# Substitutions in a nanobody directed at a Bacillus PLAT domain-containing protein

The target was a PLAT domain-containing protein from Bacillus.

Target sequence: MGYYVDFKTGTVKDSGTDATVTLVIQDEQNKPHRFEISDTNGNCFESGSYTSFSLHPANDLGNINTINVSHDNTGTNPGWYLEFVIIRKDGEYWSFPYSGWISQNTSLSISLEKFPLPLSSNTIIKEIPKPKEEGLS

Starting nanobody, numbered sequentially along the chain: QVQLQESGGGLVQAGGSLRLSCAASGTILSDKPMGWYRQAPGKQREWVAGILSDGILIYADFVKGRFTISRDNAKNTVFLQMNSLKPEDTAVYYCNRLESGRDGEFAPWGKGTQVTVSS

Structure prediction before any mutation:
């Protein structure tokens, strides 16, 4: 399955992380699908970054309402300020705003609910940008 | 040299509306993920809204359907329509790229545009 996930890291000092990030997507049947993203380059989650990854779940996930984002608190200054996550497939997308820390002093694991589409725009872009980085498999 | 110029702010009563504009020079905005940020006195700059290169729109939770981001590629301009304004929306509003450059830097921040919402 051709899924993409976007992470937007905050712009303030020390927002970034070198920790290993884990994304869990609850599918339409509320079954978890786990994706581990290692920041081996040291630039996937640096402050100010906007990074896209390809995901290859075994099955169609259907409508995505809930995700979990966590990291293993490794590396120097591992706290991570996450602005939002976007998951995309075939011109469809699900957005998960947060604007908060994922850190030892707050929580190393957060659950995010899909942002409802509150606006009248029905424009769905069918062409999805290619991911900048491959962080999985 | 990239320059971003915000405009459209002002003083408005609670419940009112404003439309902010972000004009760019030295870059083309139509293929860039762009965002609006705001900063109230004594607070850190916070993300408000984003428009991606493929037209996907995303908003911070506090927006709650009140703001709409858009762009006009012919004018190289990004907009923020703000409706149902609240006193807590009082801040200087800035636009910038959502994606930092290769060296981890955003475009230079503009002066911003002041939005003041009276009760």
């Amino acid at each position: 399955m051709g899924y993409y996930v976007d992470f937007k890291t905050g712009t303030v000092k020390d927002s970034g992380t070198d920790a290993t990030v884990t994304l869990v997507i609850q599918d339409e049947q509320n079954k978890p699908h786990r994706f581990e993203i290692s920041d081996t380059n040291g630039n996937c989650f640096e402050s100010g970054s906007y990074t896209s990854f390809s995901l290859h779940p075994a099955n169609d996930l259907g409508n995505i309402n809930t995700i979990n984002v966590s990291h293993d608190n490794t590396g120097t200054n591992p706290g991570w300020y996450l602005e939002f996550v976007i998951i995309r497939k075939d011109g469809e997308y699900w957005s998960f705003p947060y604007s908060g820390w994922i850190s030892q002093n707050t929580s190393l694991s957060i659950s995010l609910e899909k942002f409802p589409l509150p606006l009248s725009s029905n424009t769905i872009i069918k062409e999805i940008p290619k991911p900048k980085e491959e962080g999985l498999s | 040299q990239v320059q971003l110029q915000e405009s459209g702010g002002g003083l408005v009563q609670a419940g009112g509306s404003l439309r902010l504009s972000c004009a760019a020079s030295g870059t083309i905005l139509s293929d860039k993920p762009m965002g609006w940020y705001r900063q109230a006195p004594g607070k850190q700059r916070e993300w408000v809204a984003g428009i991606l290169s493929d037209g996907i729109l995303i908003y911070a939770d506090f927006v709650k359907g009140r703001f709409t981001i858009s762009r006009d590629n012919a004018k190289n301009t990004v907009f923020l329509q703000m409706n149902s304004l609240k006193p807590e929306d009082t801040a200087v509003y800035y636009c910038n790229r959502l994606e930092s450059g290769r060296d981890g830097e955003f475009a230079p921040w503009g002066k911003g545009t002041q939005v003041t919402v009276s009760s």

None of these binders was made or tested, so every structure and binding effect is a prediction.

## Design 1: I28T, E99K and F106P

The predicted effect of I28T, E99K and F106P was to reduce binding greatly relative to the starting nanobody. In the binder's CDR3, Glu99 had touched target Tyr50 and formed a salt bridge with target Lys132, while Phe106 lay against target Thr11 and Gly48. Ile28 in CDR1 had no steady contact. Reversing a charge and replacing an aromatic ring with proline could each have been costly, but no reliable complex emerged, and the effects could not be separated.

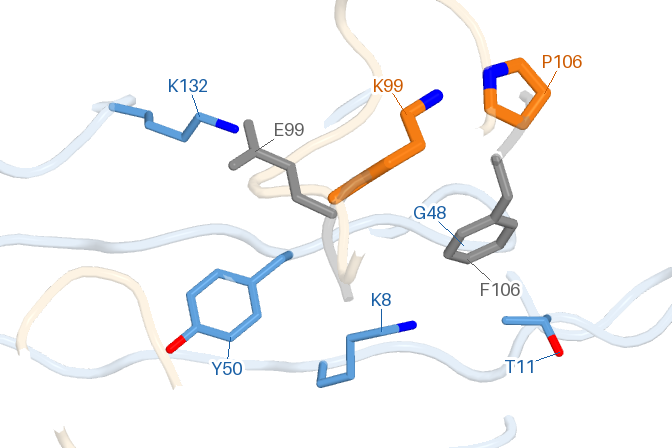
E99K and F106P are overlaid on the earlier pose near target Thr11, Gly48, Tyr50 and Lys132, with old side chains gray, new ones orange and target residues blue. These views use one predicted model apiece and draw its polar contacts as dashes; the text follows the consensus of the predictions, so the two can differ.

## Design 2: L52E, I58F and E99W

The design carrying L52E, I58F and E99W was expected to bind far more weakly than the parent sequence, meaning the best design so far. In the binder's CDR2, Leu52 had rested on target Tyr50, and Ile58 on target Phe84, Ile86 and Ser95. The variant could not be placed with confidence. An acid and a larger ring may have suited this largely hydrophobic strand surface poorly, although the bulky Trp99 in CDR3 was another possible cause.

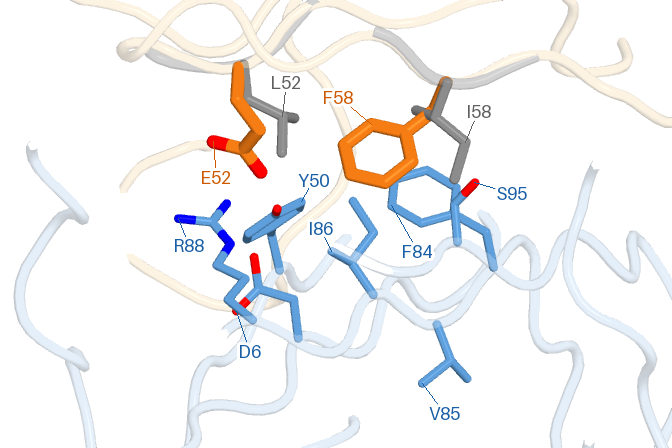
I58F and L52E are overlaid on the earlier pose near target Tyr50, Phe84, Ile86 and Ser95.

## Design 3: I56D

When introduced alone, I56D impaired predicted binding. Binder Ile56 in CDR2 had packed against target Arg88 and Tyr93, whereas aspartate kept only the tyrosine contact and formed no salt bridge with the arginine. The binder shifted, and its Leu98 gained a backbone hydrogen bond to target Lys8 and contact with target Tyr50. These additions apparently did not compensate for the lost nonpolar packing.

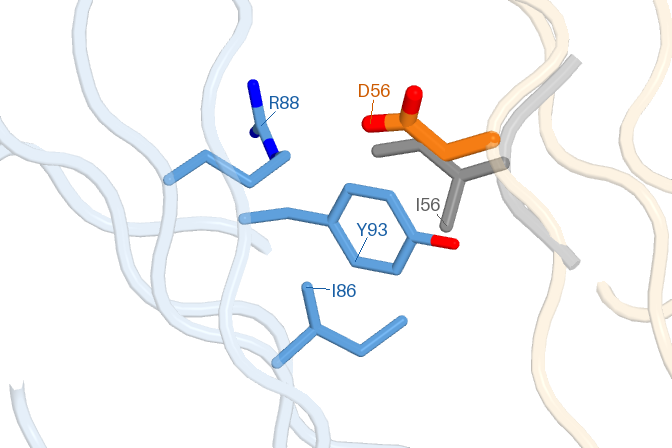
I56D is shown with target Ile86, Arg88 and Tyr93.

## Design 4: I58Y

For I58Y, the verdict was a large predicted loss. The binder's isoleucine had fitted against target Phe84, Ile86 and Ser95, but tyrosine gave no dependable binding arrangement. This single substitution suggested that the site could not accommodate a long, rigid aromatic side chain in place of a compact, branched one.

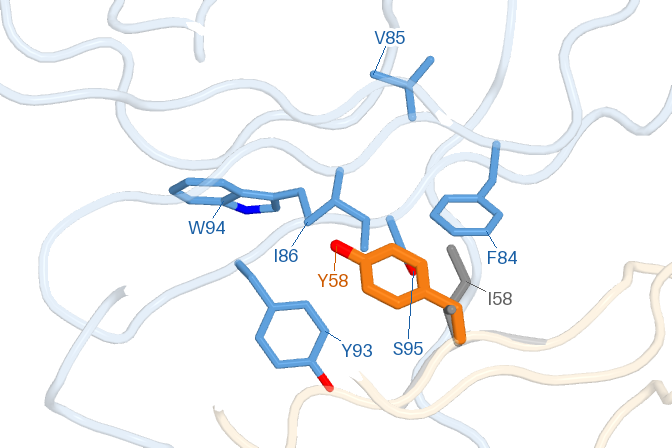
I58Y is overlaid on the earlier pose near target Phe84, Ile86, Tyr93 and Ser95.

## Design 5: I56N, Y59H and G104N

What I56N, Y59H and G104N did to modelled binding was reduce it. Binder Ile56 had contacted target Arg88 and Tyr93, binder Tyr59 had met target Phe115 and Leu119, and Gly104 in CDR3 had grazed target Ser47. The nanobody adopted a different pose, in which none of the new residues held a steady contact. Lost CDR2 packing was a plausible cause, though no one substitution could be blamed.

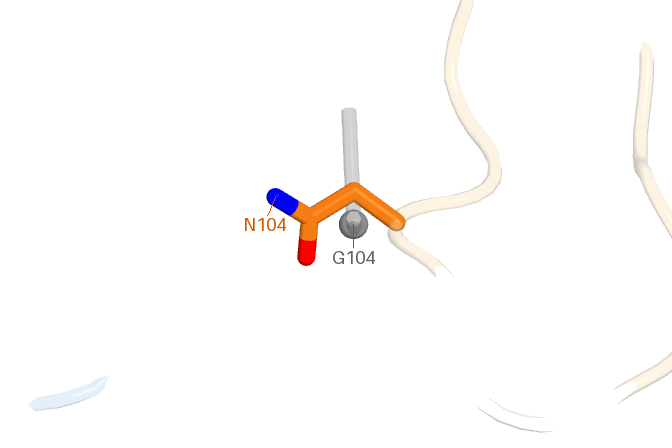
G104N is shown with the old binder overlaid on the new pose and no target residue close enough to draw.

## Design 6: S53G, I56R and L57E

With S53G, I56R and L57E, the nanobody was expected to bind much more weakly than the parent sequence. Binder Ser53 and Leu57 had only brushed target Pro129 and Tyr93, respectively, so Ile56 had made the main contacts of the three. Arginine there might have repelled target Arg88, and glycine might have loosened CDR2, but there was no convincing complex in which to examine either idea.

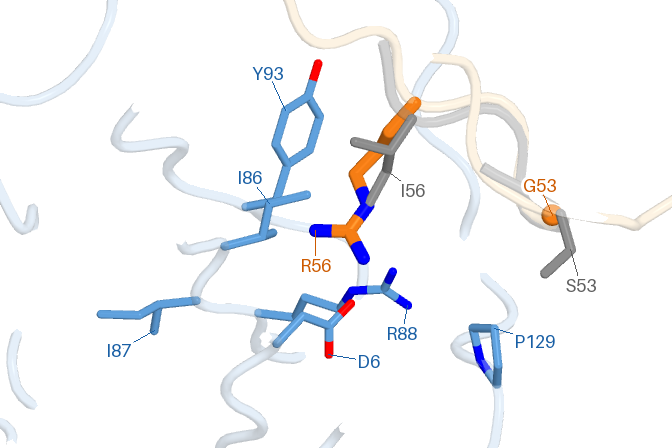
I56R and S53G are overlaid on the earlier pose near target Arg88, Tyr93 and Pro129.

## Design 7: L52F

Introduced by itself, L52F severely impaired predicted binding. Binder Leu52 had lain against target Tyr50, and with phenylalanine the nanobody had no well-defined position on the target. Both side chains are hydrophobic, so the position probably depended on leucine's size and shape as well as its nonpolar character.

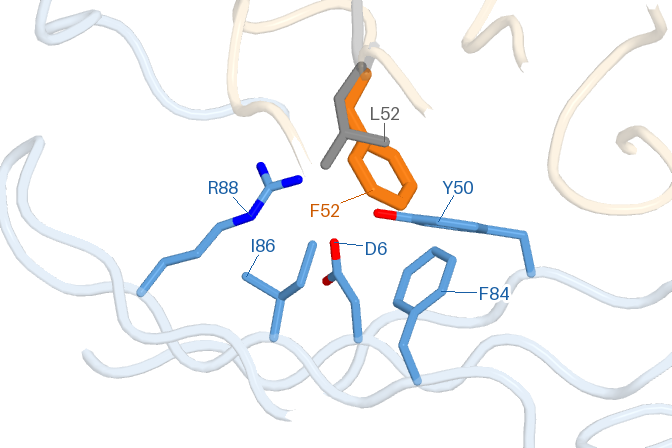
L52F is overlaid on the earlier pose near target Tyr50, Phe84 and Ile86.

## Design 8: P33H

The verdict on P33H was a predicted gain. Pro33 in the binder's CDR1 had made no lasting contact, whereas histidine reached target Tyr50. Binder Leu98 also gained a backbone hydrogen bond to target Lys8. The flat imidazole ring probably helped by extending the packing around the tyrosine, although removing proline might also have relaxed the backbone. This design became the parent sequence.

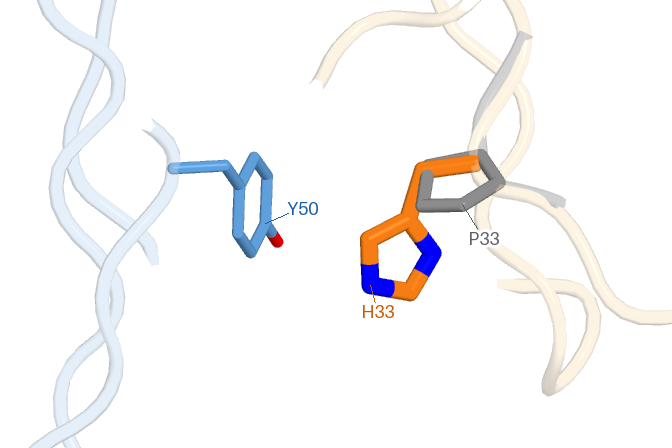
P33H is shown with target Tyr50.

## Design 9: I51T, E99D and G101S

The computed effect of I51T, E99D and G101S was to improve binding over the parent sequence. Binder Gly101 had lacked a steady contact, but serine packed against target Glu46, Gly48 and Ser49, hydrogen-bonded to Glu46 and made a backbone-to-backbone hydrogen bond with Gly48. Binder Asp99 kept its predecessor's contact with target Tyr50, which binder Leu98 now also touched. Binder position 51 made no steady contact before or after.

A small polar residue seemed well suited to this target loop, but the gain could be assigned only to the three substitutions together. All were carried forward with P33H as the new parent sequence.

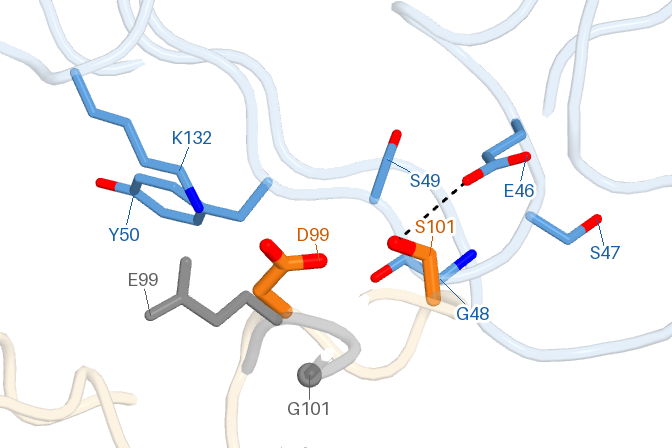
E99D and G101S are shown with target Glu46, Gly48, Ser49 and Tyr50.

## Design 10: L52Y, Y59F and L98D

The L52Y, Y59F and L98D design was expected to bind far less tightly than the parent sequence. Binder Leu52 and Leu98 had both contacted target Tyr50, with Leu98 also engaging target Lys8, while binder Tyr59 touched target Phe115. No trustworthy complex was obtained. The ring at position 52 recalled L52F and might have been sufficient cause, though aspartate at 98 also removed nonpolar surface.

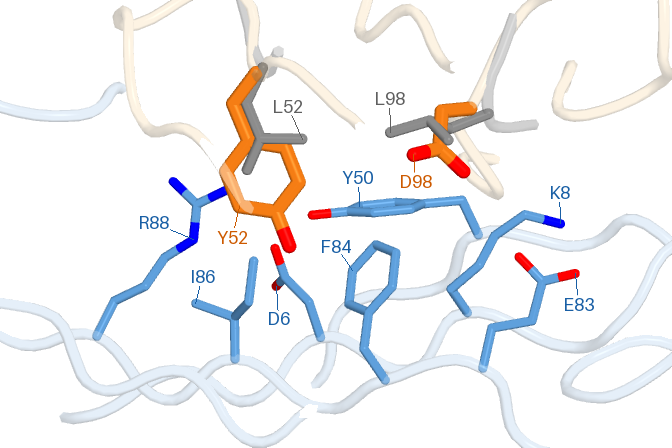
L98D and L52Y are overlaid on the earlier pose near target Lys8, Tyr50 and Phe84.

## Design 11: L52F, I58T and Y59H

When introduced together, L52F, I58T and Y59H greatly impaired predicted binding. The replaced binder residues had covered target Tyr50, the Phe84, Ile86 and Ser95 patch, and Phe115, respectively, and the variant's placement was uncertain. Because L52F had been damaging alone, this result said little about the other two substitutions.

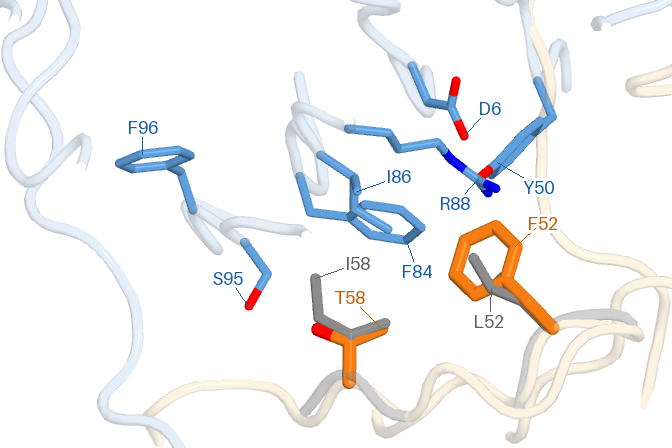
I58T and L52F are overlaid on the earlier pose near target Tyr50, Phe84, Ile86 and Ser95.

## Design 12: L98V

For L98V, the computed verdict was a large loss. Valine in the binder's CDR3 retained leucine's backbone hydrogen bond to target Lys8 and its packing against target Lys8 and Tyr50, and it added a contact with target Phe84. The contacts therefore did not explain the result. Valine is shorter and branches nearer the backbone, so it may have met the same partners with poorer geometry.

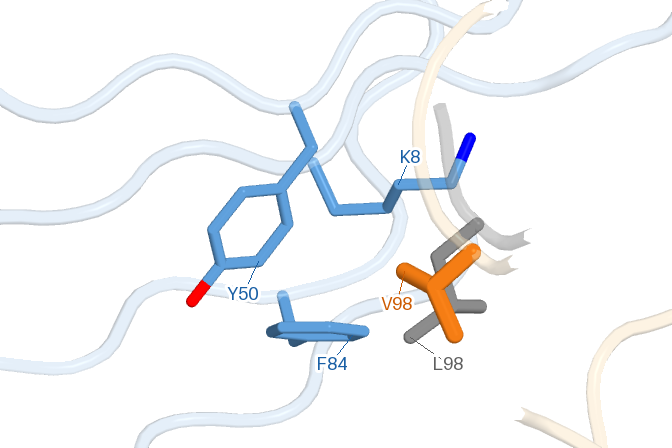
L98V is shown with target Lys8, Tyr50 and Phe84.

## Design 13: G55Q, I56L and D103Y

What G55Q, I56L and D103Y did to predicted binding was reduce it sharply. The nanobody sat differently on the target. Binder Gln55 met target Lys8 and Phe84, where glycine had had no regular partner. Binder Leu56 kept isoleucine's contact with target Ile86 but exchanged target Tyr93 for Ile125 and Pro129. Binder position 103 remained without a steady contact. The altered CDR2 may have favored a poorer orientation, but no substitution was isolated.

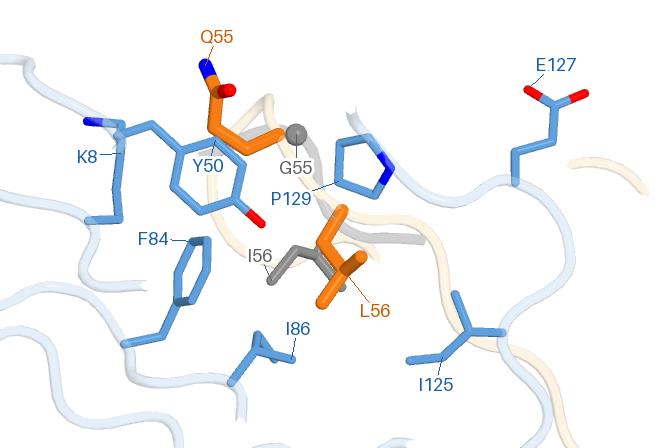
I56L and G55Q are shown near target Lys8, Phe84, Ile86, Ile125 and Pro129, with the old binder overlaid on the new pose.

## Design 14: I58V, S101G and D103L

The design with I58V, S101G and D103L was expected to bind about as tightly as the parent sequence, which was retained. Binder Val58 held on to target Phe84 and Ile86 but lost Ser95, suggesting that a smaller aliphatic residue was tolerated. Binder Gly101 gave up serine's contacts with target Glu46, Gly48 and Ser49, and neither residue at binder position 103 engaged the target steadily. Either Ser101 mattered less than its hydrogen bonds implied, or the other substitutions offset its loss.

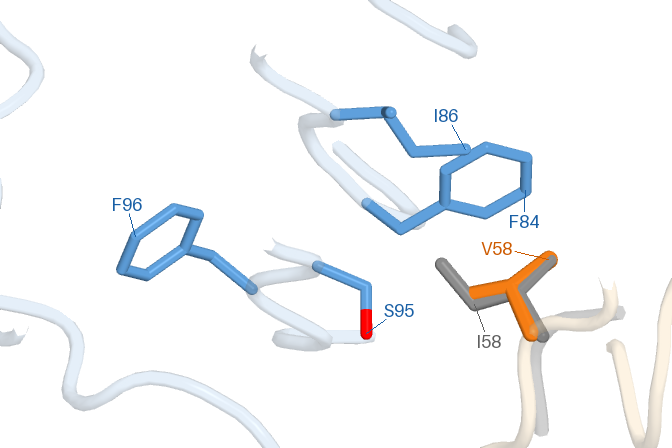
I58V is shown with target Phe84, Ile86, Ser95 and Phe96.

## Design 15: L52F, I56V and L57F

Placed in the parent sequence, L52F, I56V and L57F strongly impaired modelled binding. Binder Leu52 had contacted target Tyr50, and binder Ile56 had lain against target Ile86 and Tyr93, the latter lightly touched by binder Leu57. As in the earlier designs containing L52F, no reliable arrangement was found, so the effects at positions 56 and 57 remained unresolved.

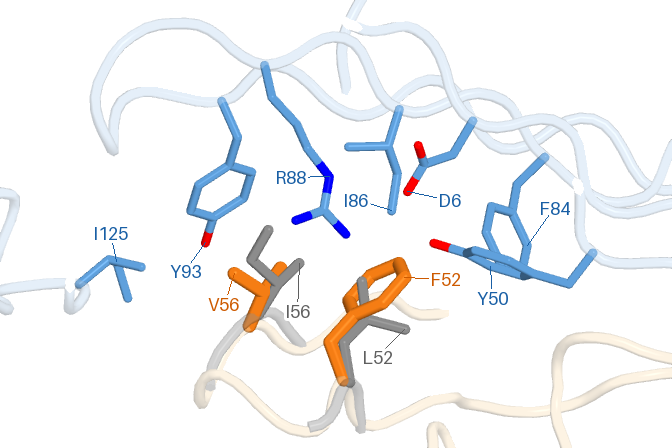
I56V and L52F are overlaid on the earlier pose near target Tyr50, Ile86 and Tyr93.

## Design 16: H33P, D99E and S101G

The verdict on H33P, D99E and S101G was a large predicted loss. These reversions left only I51T from the accepted substitutions. Binder Pro33 lost the contact with target Tyr50, and binder Gly101 lost those with target Glu46, Gly48 and Ser49. Binder Glu99 still touched the tyrosine, but the pose shifted and binder Leu98 no longer did. Since S101G had been tolerated in design 14, poorer packing around target Tyr50 seemed the likelier cause.

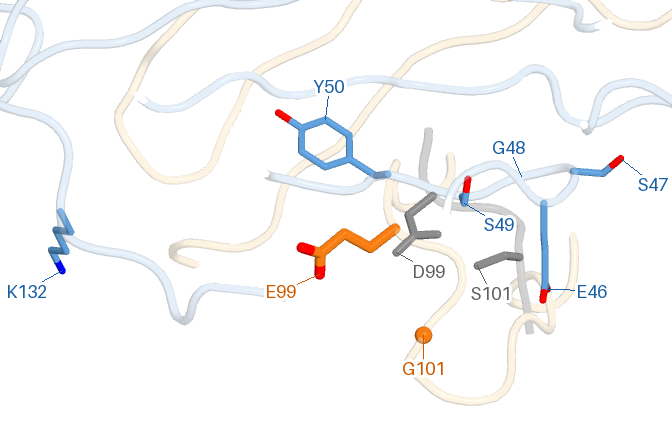
D99E and S101G are shown with target Glu46, Gly48, Ser49 and Tyr50.

## The final design and what the predictions favored

Design 9 was the best overall. It carried P33H, I51T, E99D and G101S, had a confidently modelled interface, and was predicted to bind far better than the starting nanobody.

Final sequence: QVQLQESGGGLVQAGGSLRLSCAASGTILSDKHMGWYRQAPGKQREWVAGTLSDGILIYADFVKGRFTISRDNAKNTVFLQMNSLKPEDTAVYYCNRLDSSRDGEFAPWGKGTQVTVSS

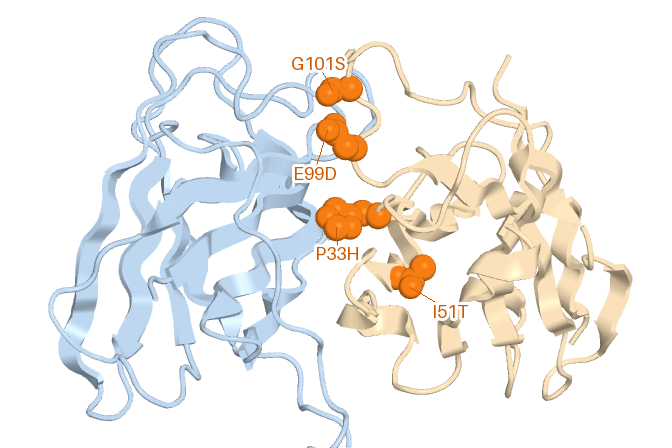
The final complex is shown with the target pale blue, the binder pale orange and the side chains that differ from the start as orange spheres.

The predictions favored a binder that surrounded target Tyr50 with His33, Leu52, Leu98 and Asp99. Single substitutions supported histidine over proline at 33, leucine over phenylalanine at 52 and leucine over valine at 98. Along the neighboring strands they favored compact aliphatic side chains: binder Ile56 against target Ile86 and Tyr93, and binder Ile58, or possibly valine, against target Phe84 and Ile86.

Polar contacts accompanied this packing. Binder Asp54 formed a salt bridge with target Arg88, and binder Ser100 and Ser101 made backbone hydrogen bonds with target Gly48, although Ser101 was not shown to be essential. Binder Tyr59 met target Phe115. In the binder's framework, Tyr37 and Trp109 contacted target Thr11, Gln44 contacted target Val12, and Trp47 lay on target Glu83 and Phe84. These framework residues, like Asp54 and Ser100, were never varied.

The predictions argued against aromatic rings at binder positions 52 and 58, aspartate at 56, valine at 98, and undoing the substitutions at 33, 99 and 101 together. On this surface they favored a particular side-chain shape, and hydrophobic character alone was not enough.